Client: The surface my antibody Fv covers is a mostly helical patch, mixing charged and nonpolar side chains, on a DUF86 domain-containing protein from Hymenobacter.

The target: MKEGRIDSRQRLLHMLEAIAEVQGFVAGVSRAEFDLDHRTLFACVRGVEILGEAARHVADEIKAQYPEINWRGIVDLRNFVVHQYFAIDNEALWLVIHDHLPVLKPQLERVLQALSV

The starting Fv: VH: EVQLQESGPSLVKPSQTLSLTCSVTGDYIIFSDSSWIRKFPGNKLEYMGYILTNGLTNYHPSLKSRISITRDTSKNQYYLQLNSVTTEDTATYYCARRGLEYWGQGTSVTVSS VL: DIVLTQSPATLSVTPGDSVSLSCRASQSVNESLHWYQQKSHESPRLLIKYASILGSGIPSRFSGSGSGTDFTLSINSVETEDFGMYFCQQRHLGKWTFGGGTKLEIK

Consultant: All structures and binding effects here are computed estimates, untested by experiment. H: and L: mark the heavy and light chains, each numbered sequentially; unprefixed residues are the target's. Each round is compared with the parent sequence, the best design so far.

Client: How does H:I30W/H:Y50R/H:N54R change affinity?

Consultant: Probably lowers it. In the parent sequence, H:Y50 hydrogen-bonds to D99 and H100, H:N54 bonds to the G73 backbone, and H:I30 has no stable partner. The variant cannot be placed reliably, so the responsible replacement is unclear.

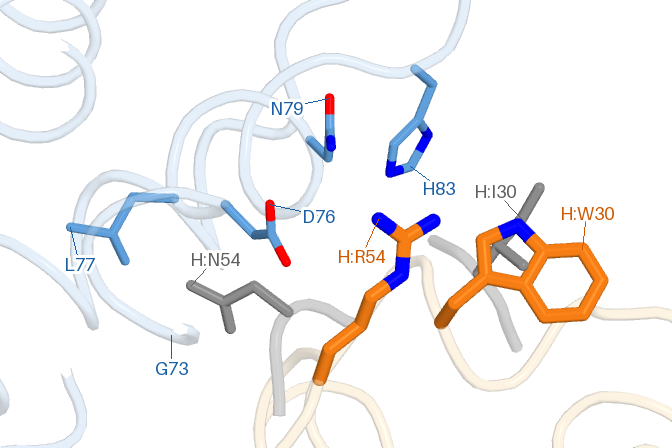
H:N54R and H:I30W near G73, D76 and H83, with old side chains gray, new ones orange and target residues blue. Each close-up shows one of several predicted models, with close polar atoms joined by dashes; the text goes by what most predictions agree on, which may be fewer bonds.

Client: Is H:I30T/H:G55N/L:N30D favourable or unfavourable for binding?

Consultant: Favourable, by prediction, and it becomes the parent sequence. H:G55 only grazes N70, whereas H:N55 forms a backbone hydrogen bond with it. H:T30 brushes F80, and light position 30 stays out of contact. The new bond may help, though no replacement is isolated.

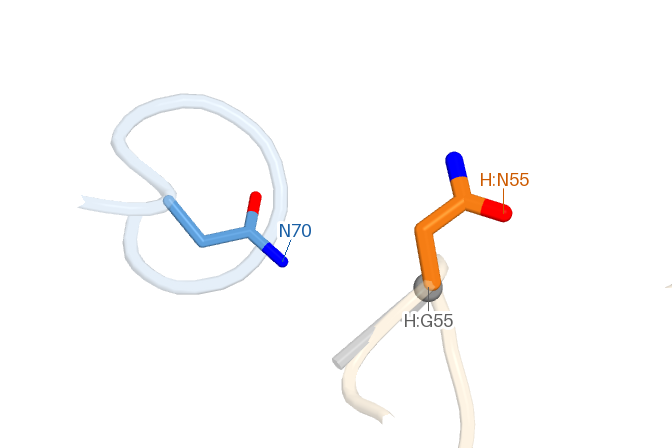
H:G55N beside N70.

Client: Is H:T30V/H:L56V/H:T57P worth pursuing?

Consultant: No, it is predicted to bind far worse, and no dependable pose emerges. H:L56 rests against N70 and H100, which a shorter valine might miss. Proline could also distort the loop by restricting its backbone.

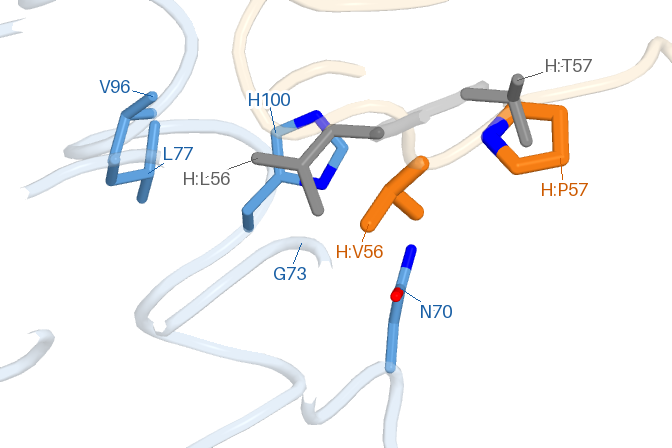
H:L56V/H:T57P overlaid on the parent pose, near N70, L77 and H100.

Client: Summarise the binding consequence of H:N54Y/L:G94Y.

Consultant: Greatly enhanced predicted binding; both carry forward. H:N54 merely skims G73, L77 and F80, while the tyrosine settles against D76. L:Y94 trades a backbone hydrogen bond to D99 for packing with V103. The rings may bury enough surface to outweigh losing H:T53's contact with F80 and L:W96's bond to D99.

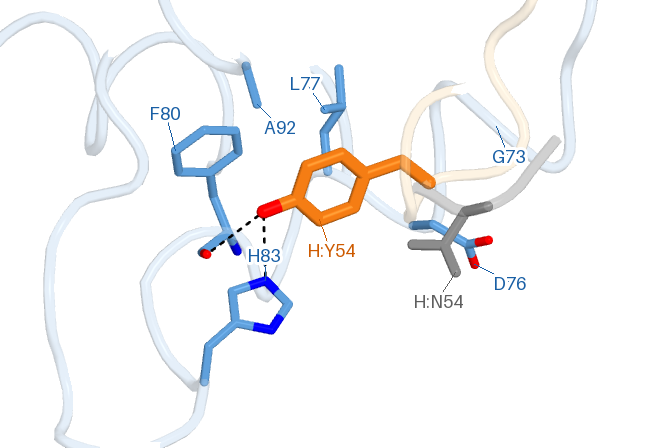
H:N54Y among G73, D76, L77 and F80.

Client: What does H:N55T/L:E31S do to affinity?

Consultant: Probably lowers it sharply. H:T55 still hydrogen-bonds to N70. L:E31, however, lies against S30 and bonds to the R31 backbone, and serine seems too short for either. H:L52 also loses its packing with A92.

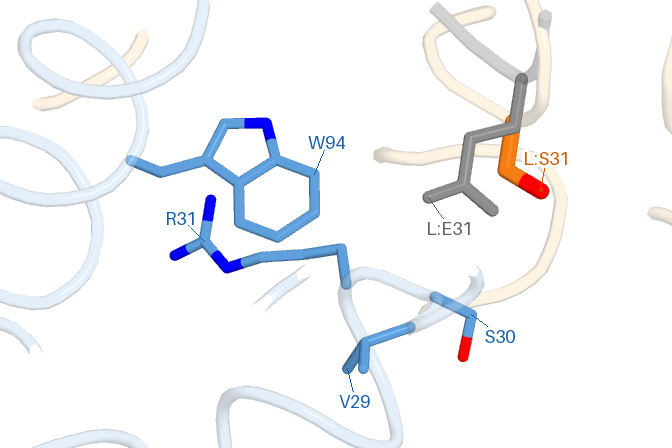
L:E31S near S30, R31 and W94.

Client: State whether H:Y54E/H:L56F is favourable or unfavourable.

Consultant: Strongly unfavourable in the model. H:F56 keeps leucine's contacts with G73, L77 and H100 and adds N70 and I74, but H:E54 leaves D76 and only grazes R72. A carboxylate is plausibly a poor substitute for a ring beside acidic D76.

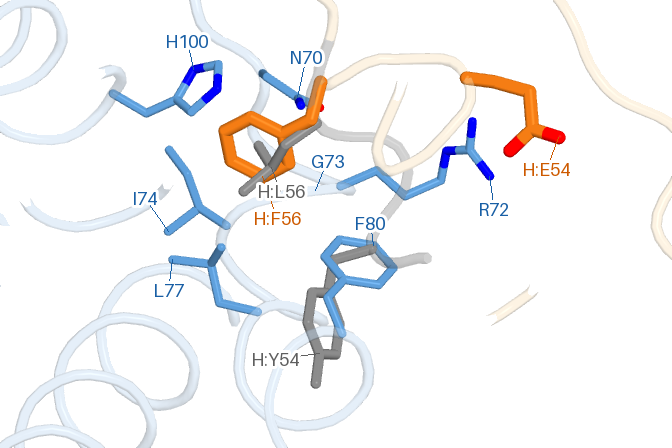
H:Y54E/H:L56F with N70, R72, I74 and H100.

Client: Is H:F31L/H:D33A worth taking further?

Consultant: Not for binding, which is predicted to stay about level, so the parent sequence stands. Alanine removes a negative charge near E91 but loosens contact with L95, and H:L31 gives up the ring's packing with H83. The L:R91 salt bridge to E91 also goes. Gains and losses may cancel.

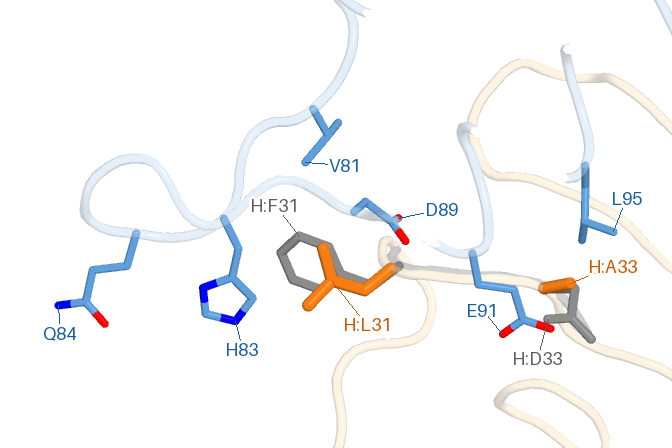
H:F31L/H:D33A near H83, D89, E91 and L95.

Client: Sum up the effect of H:D33S/H:N55R/L:Y94G.

Consultant: Enhanced binding is predicted, making this the parent sequence. H:R55 keeps the backbone bond to N70, forms a salt bridge with D76, and lies against R72 despite their like charges. H:S33 removes the acid beside E91. L:G94 gives up V103, while it and L:W96 regain hydrogen bonds to D99. Better charge matching may explain the gain, although H:N58 loses its bond to D99 and L:R91 its bridge to E91.

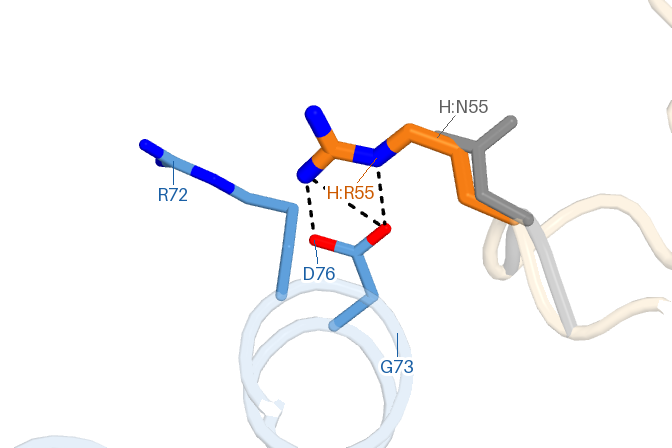
H:N55R beside R72, G73 and D76.

Client: How does H:S32R/H:Y54L change affinity?

Consultant: Probably lowers it greatly. H:Y54 now spans D76, L77 and F80, whereas leucine finds no lasting contact, and neighbouring H:L56 loses its packing too. H:R32 retains serine's contacts with D89 and E91 but brings positive charge near R31. Either change could hurt.

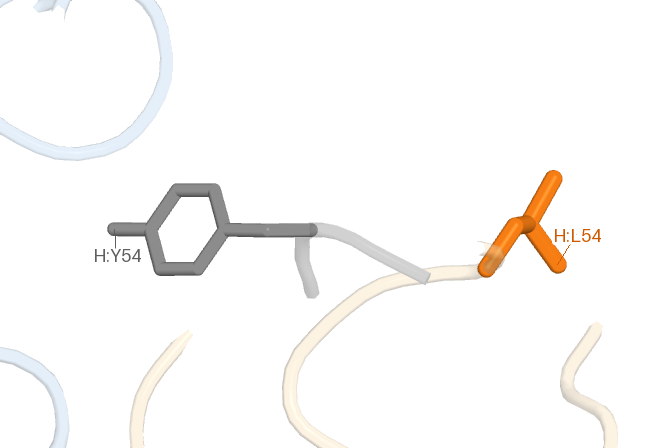
H:Y54L with the parent overlaid on the variant's pose.

Client: Would H:T30I/H:S33A/H:Y54E be favourable?

Consultant: It looks unfavourable in the prediction. Heavy positions 30 and 33 touch the target only lightly, before and after. H:E54 reduces tyrosine's broad packing to a glancing contact with D76, and H:S32 loses D89 and E91. H:T53 gains a hydrogen bond to D76, apparently too little to compensate.

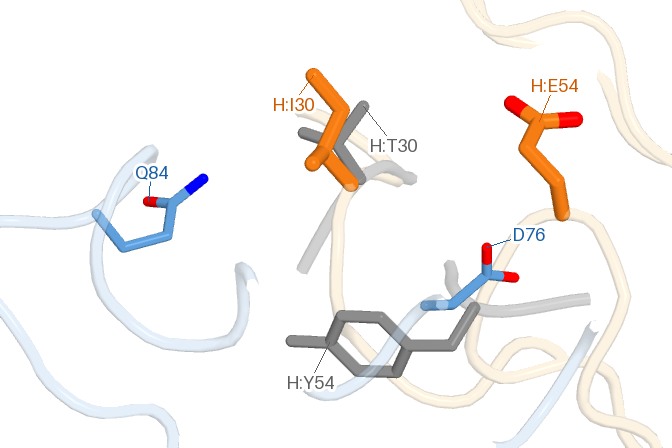
H:Y54E and H:T30I near D76 and Q84, with the parent overlaid on the variant's pose.

Client: Does H:T30L/H:Y54E/H:R55Y merit pursuing?

Consultant: No, expect much weaker binding. H:E54 makes no stable contact, and H:L30 only brushes H83. H:Y55 hydrogen-bonds to R72 and lies against G73 and F80, but cannot keep arginine's salt bridge. Losing both holds on D76 is a likely cost.

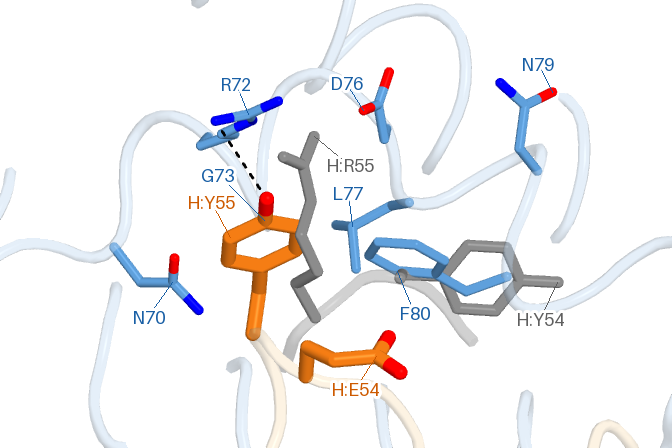
H:Y54E/H:R55Y among R72, G73, D76 and F80.

Client: Summarise what H:F31V/H:R98S/L:Y50E means for binding.

Consultant: Essentially unaltered, as modelled; the parent sequence stays. Heavy position 31 switches from D89 to H83, and 98 still just grazes E91. L:E50 stays against R31 but loses tyrosine's hydrogen bonds to R31 and W94. New bonds from H:S33 and H:G99 to E91 may offset that.

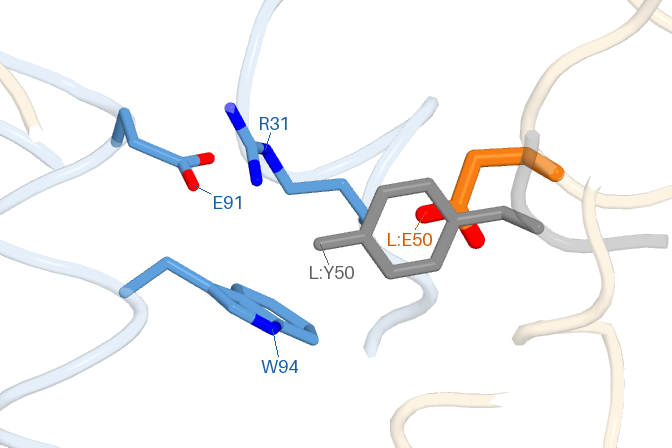
L:Y50E near R31, E91 and W94.

Client: How does affinity respond to H:Y54F/H:L56W/L:Y50K?

Consultant: It probably falls steeply. The binder shifts, with H:F54 contacting N70 and R72 instead of D76, L77 and F80. H:W56 gains I74 and H100 but loses L77, while L:K50 leaves R31 and W94 for a salt bridge with D35. With so much moving, the missing hydroxyl at heavy position 54 cannot be singled out.

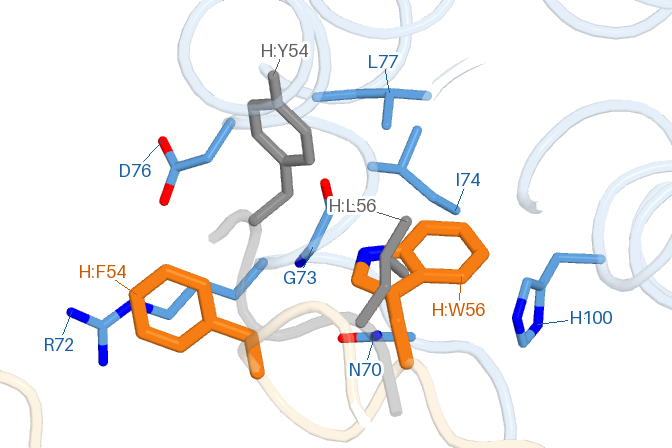
H:Y54F/H:L56W near N70, R72, D76 and H100.

Client: Is H:S32R/H:Y50H/H:R55Y favourable or unfavourable?

Consultant: Very unfavourable by prediction, with no trustworthy pose to inspect. Histidine may fail to reach D99 and H100 as H:Y50 does, and H:Y55 lacks the charge that pairs with D76, but both are inferences from the parent sequence's contacts.

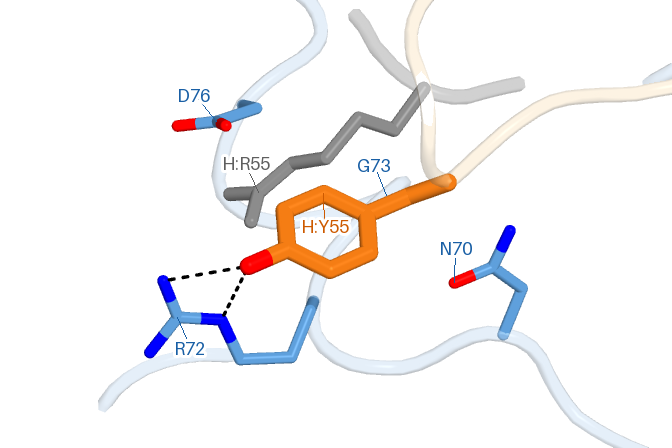
H:R55Y with N70, R72 and D76.

Client: Is H:Y50R/L:Y50F worth pursuing?

Consultant: No, computed binding is far worse, and the placement is uncertain. H:Y50 combines packing against L95 with hydrogen bonds to D99 and H100, a geometry arginine may not reproduce despite the nearby acid. L:F50 lacks the hydroxyl that presumably bonds to R31 and W94.

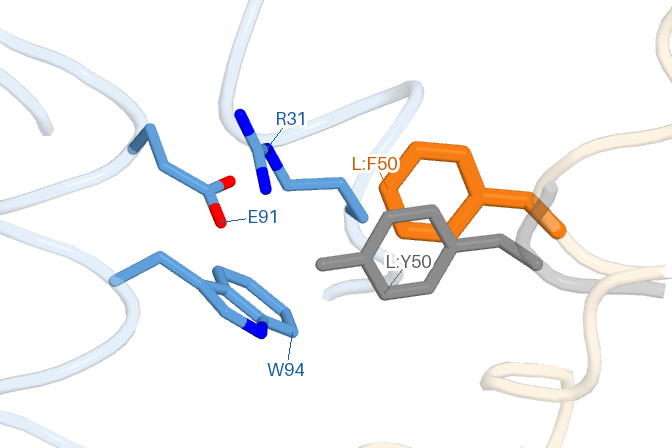
L:Y50F overlaid on the parent pose, beside R31, E91 and W94.

Client: What is the binding consequence of H:S32R/H:T57Q/L:L93Q?

Consultant: Much reduced binding is predicted. H:R32 adds a salt bridge to D89, yet H:Y54 comes away from D76 and L77. L:Q93 loses leucine's packing with P102, and heavy position 57 remains marginal. The new bridge seemingly cannot repay the lost packing.

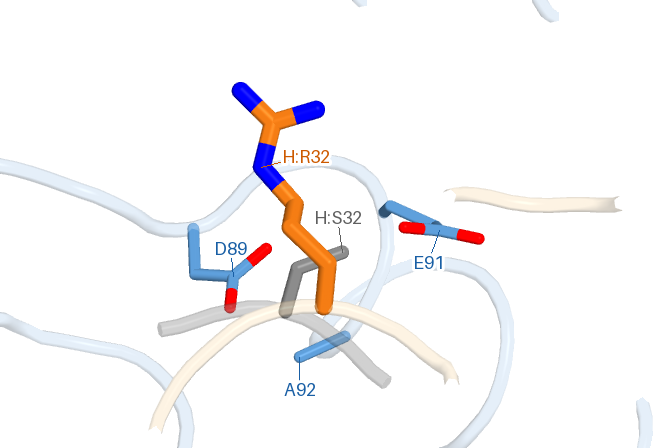
H:S32R near D89, E91 and A92.

Client: Which design comes out best overall?

Consultant: The one from round eight, predicted to bind far better than the start. Its net replacements are H:I30T/H:D33S/H:N54Y/H:G55R/L:N30D.

Its sequence: VH: EVQLQESGPSLVKPSQTLSLTCSVTGDYITFSSSSWIRKFPGNKLEYMGYILTYRLTNYHPSLKSRISITRDTSKNQYYLQLNSVTTEDTATYYCARRGLEYWGQGTSVTVSS VL: DIVLTQSPATLSVTPGDSVSLSCRASQSVDESLHWYQQKSHESPRLLIKYASILGSGIPSRFSGSGSGTDFTLSINSVETEDFGMYFCQQRHLGKWTFGGGTKLEIK

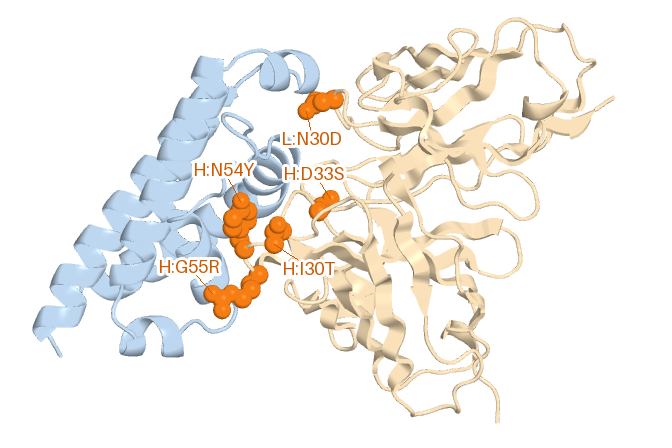
The whole complex, with the target pale blue, the binder pale orange and side chains that differ from the start as orange spheres.

Client: What does this target want from a binder?

Consultant: The predictions favour an interface centred on CDR-H2: tyrosine at H:54 across D76, L77 and F80, arginine at H:55 pairing with D76, and leucine at H:56 against N70, G73 and L77. H:Y50 and L:W96 supply aromatic packing on L95 and hydrogen bonds to D99, supported by H:L52 on A92 and L95 and by L:L93 on P102. Small serines at H:32 and H:33 suit the acidic D89 and E91 region.

They disfavour glutamate or leucine at H:54, arginine at H:32, and the replacements tried at H:50 and H:56, although each comes with other changes that may share the blame. H:31 appears to tolerate smaller nonpolar side chains. Above all, avoid buying a new contact at the expense of the packing around D76 and L77.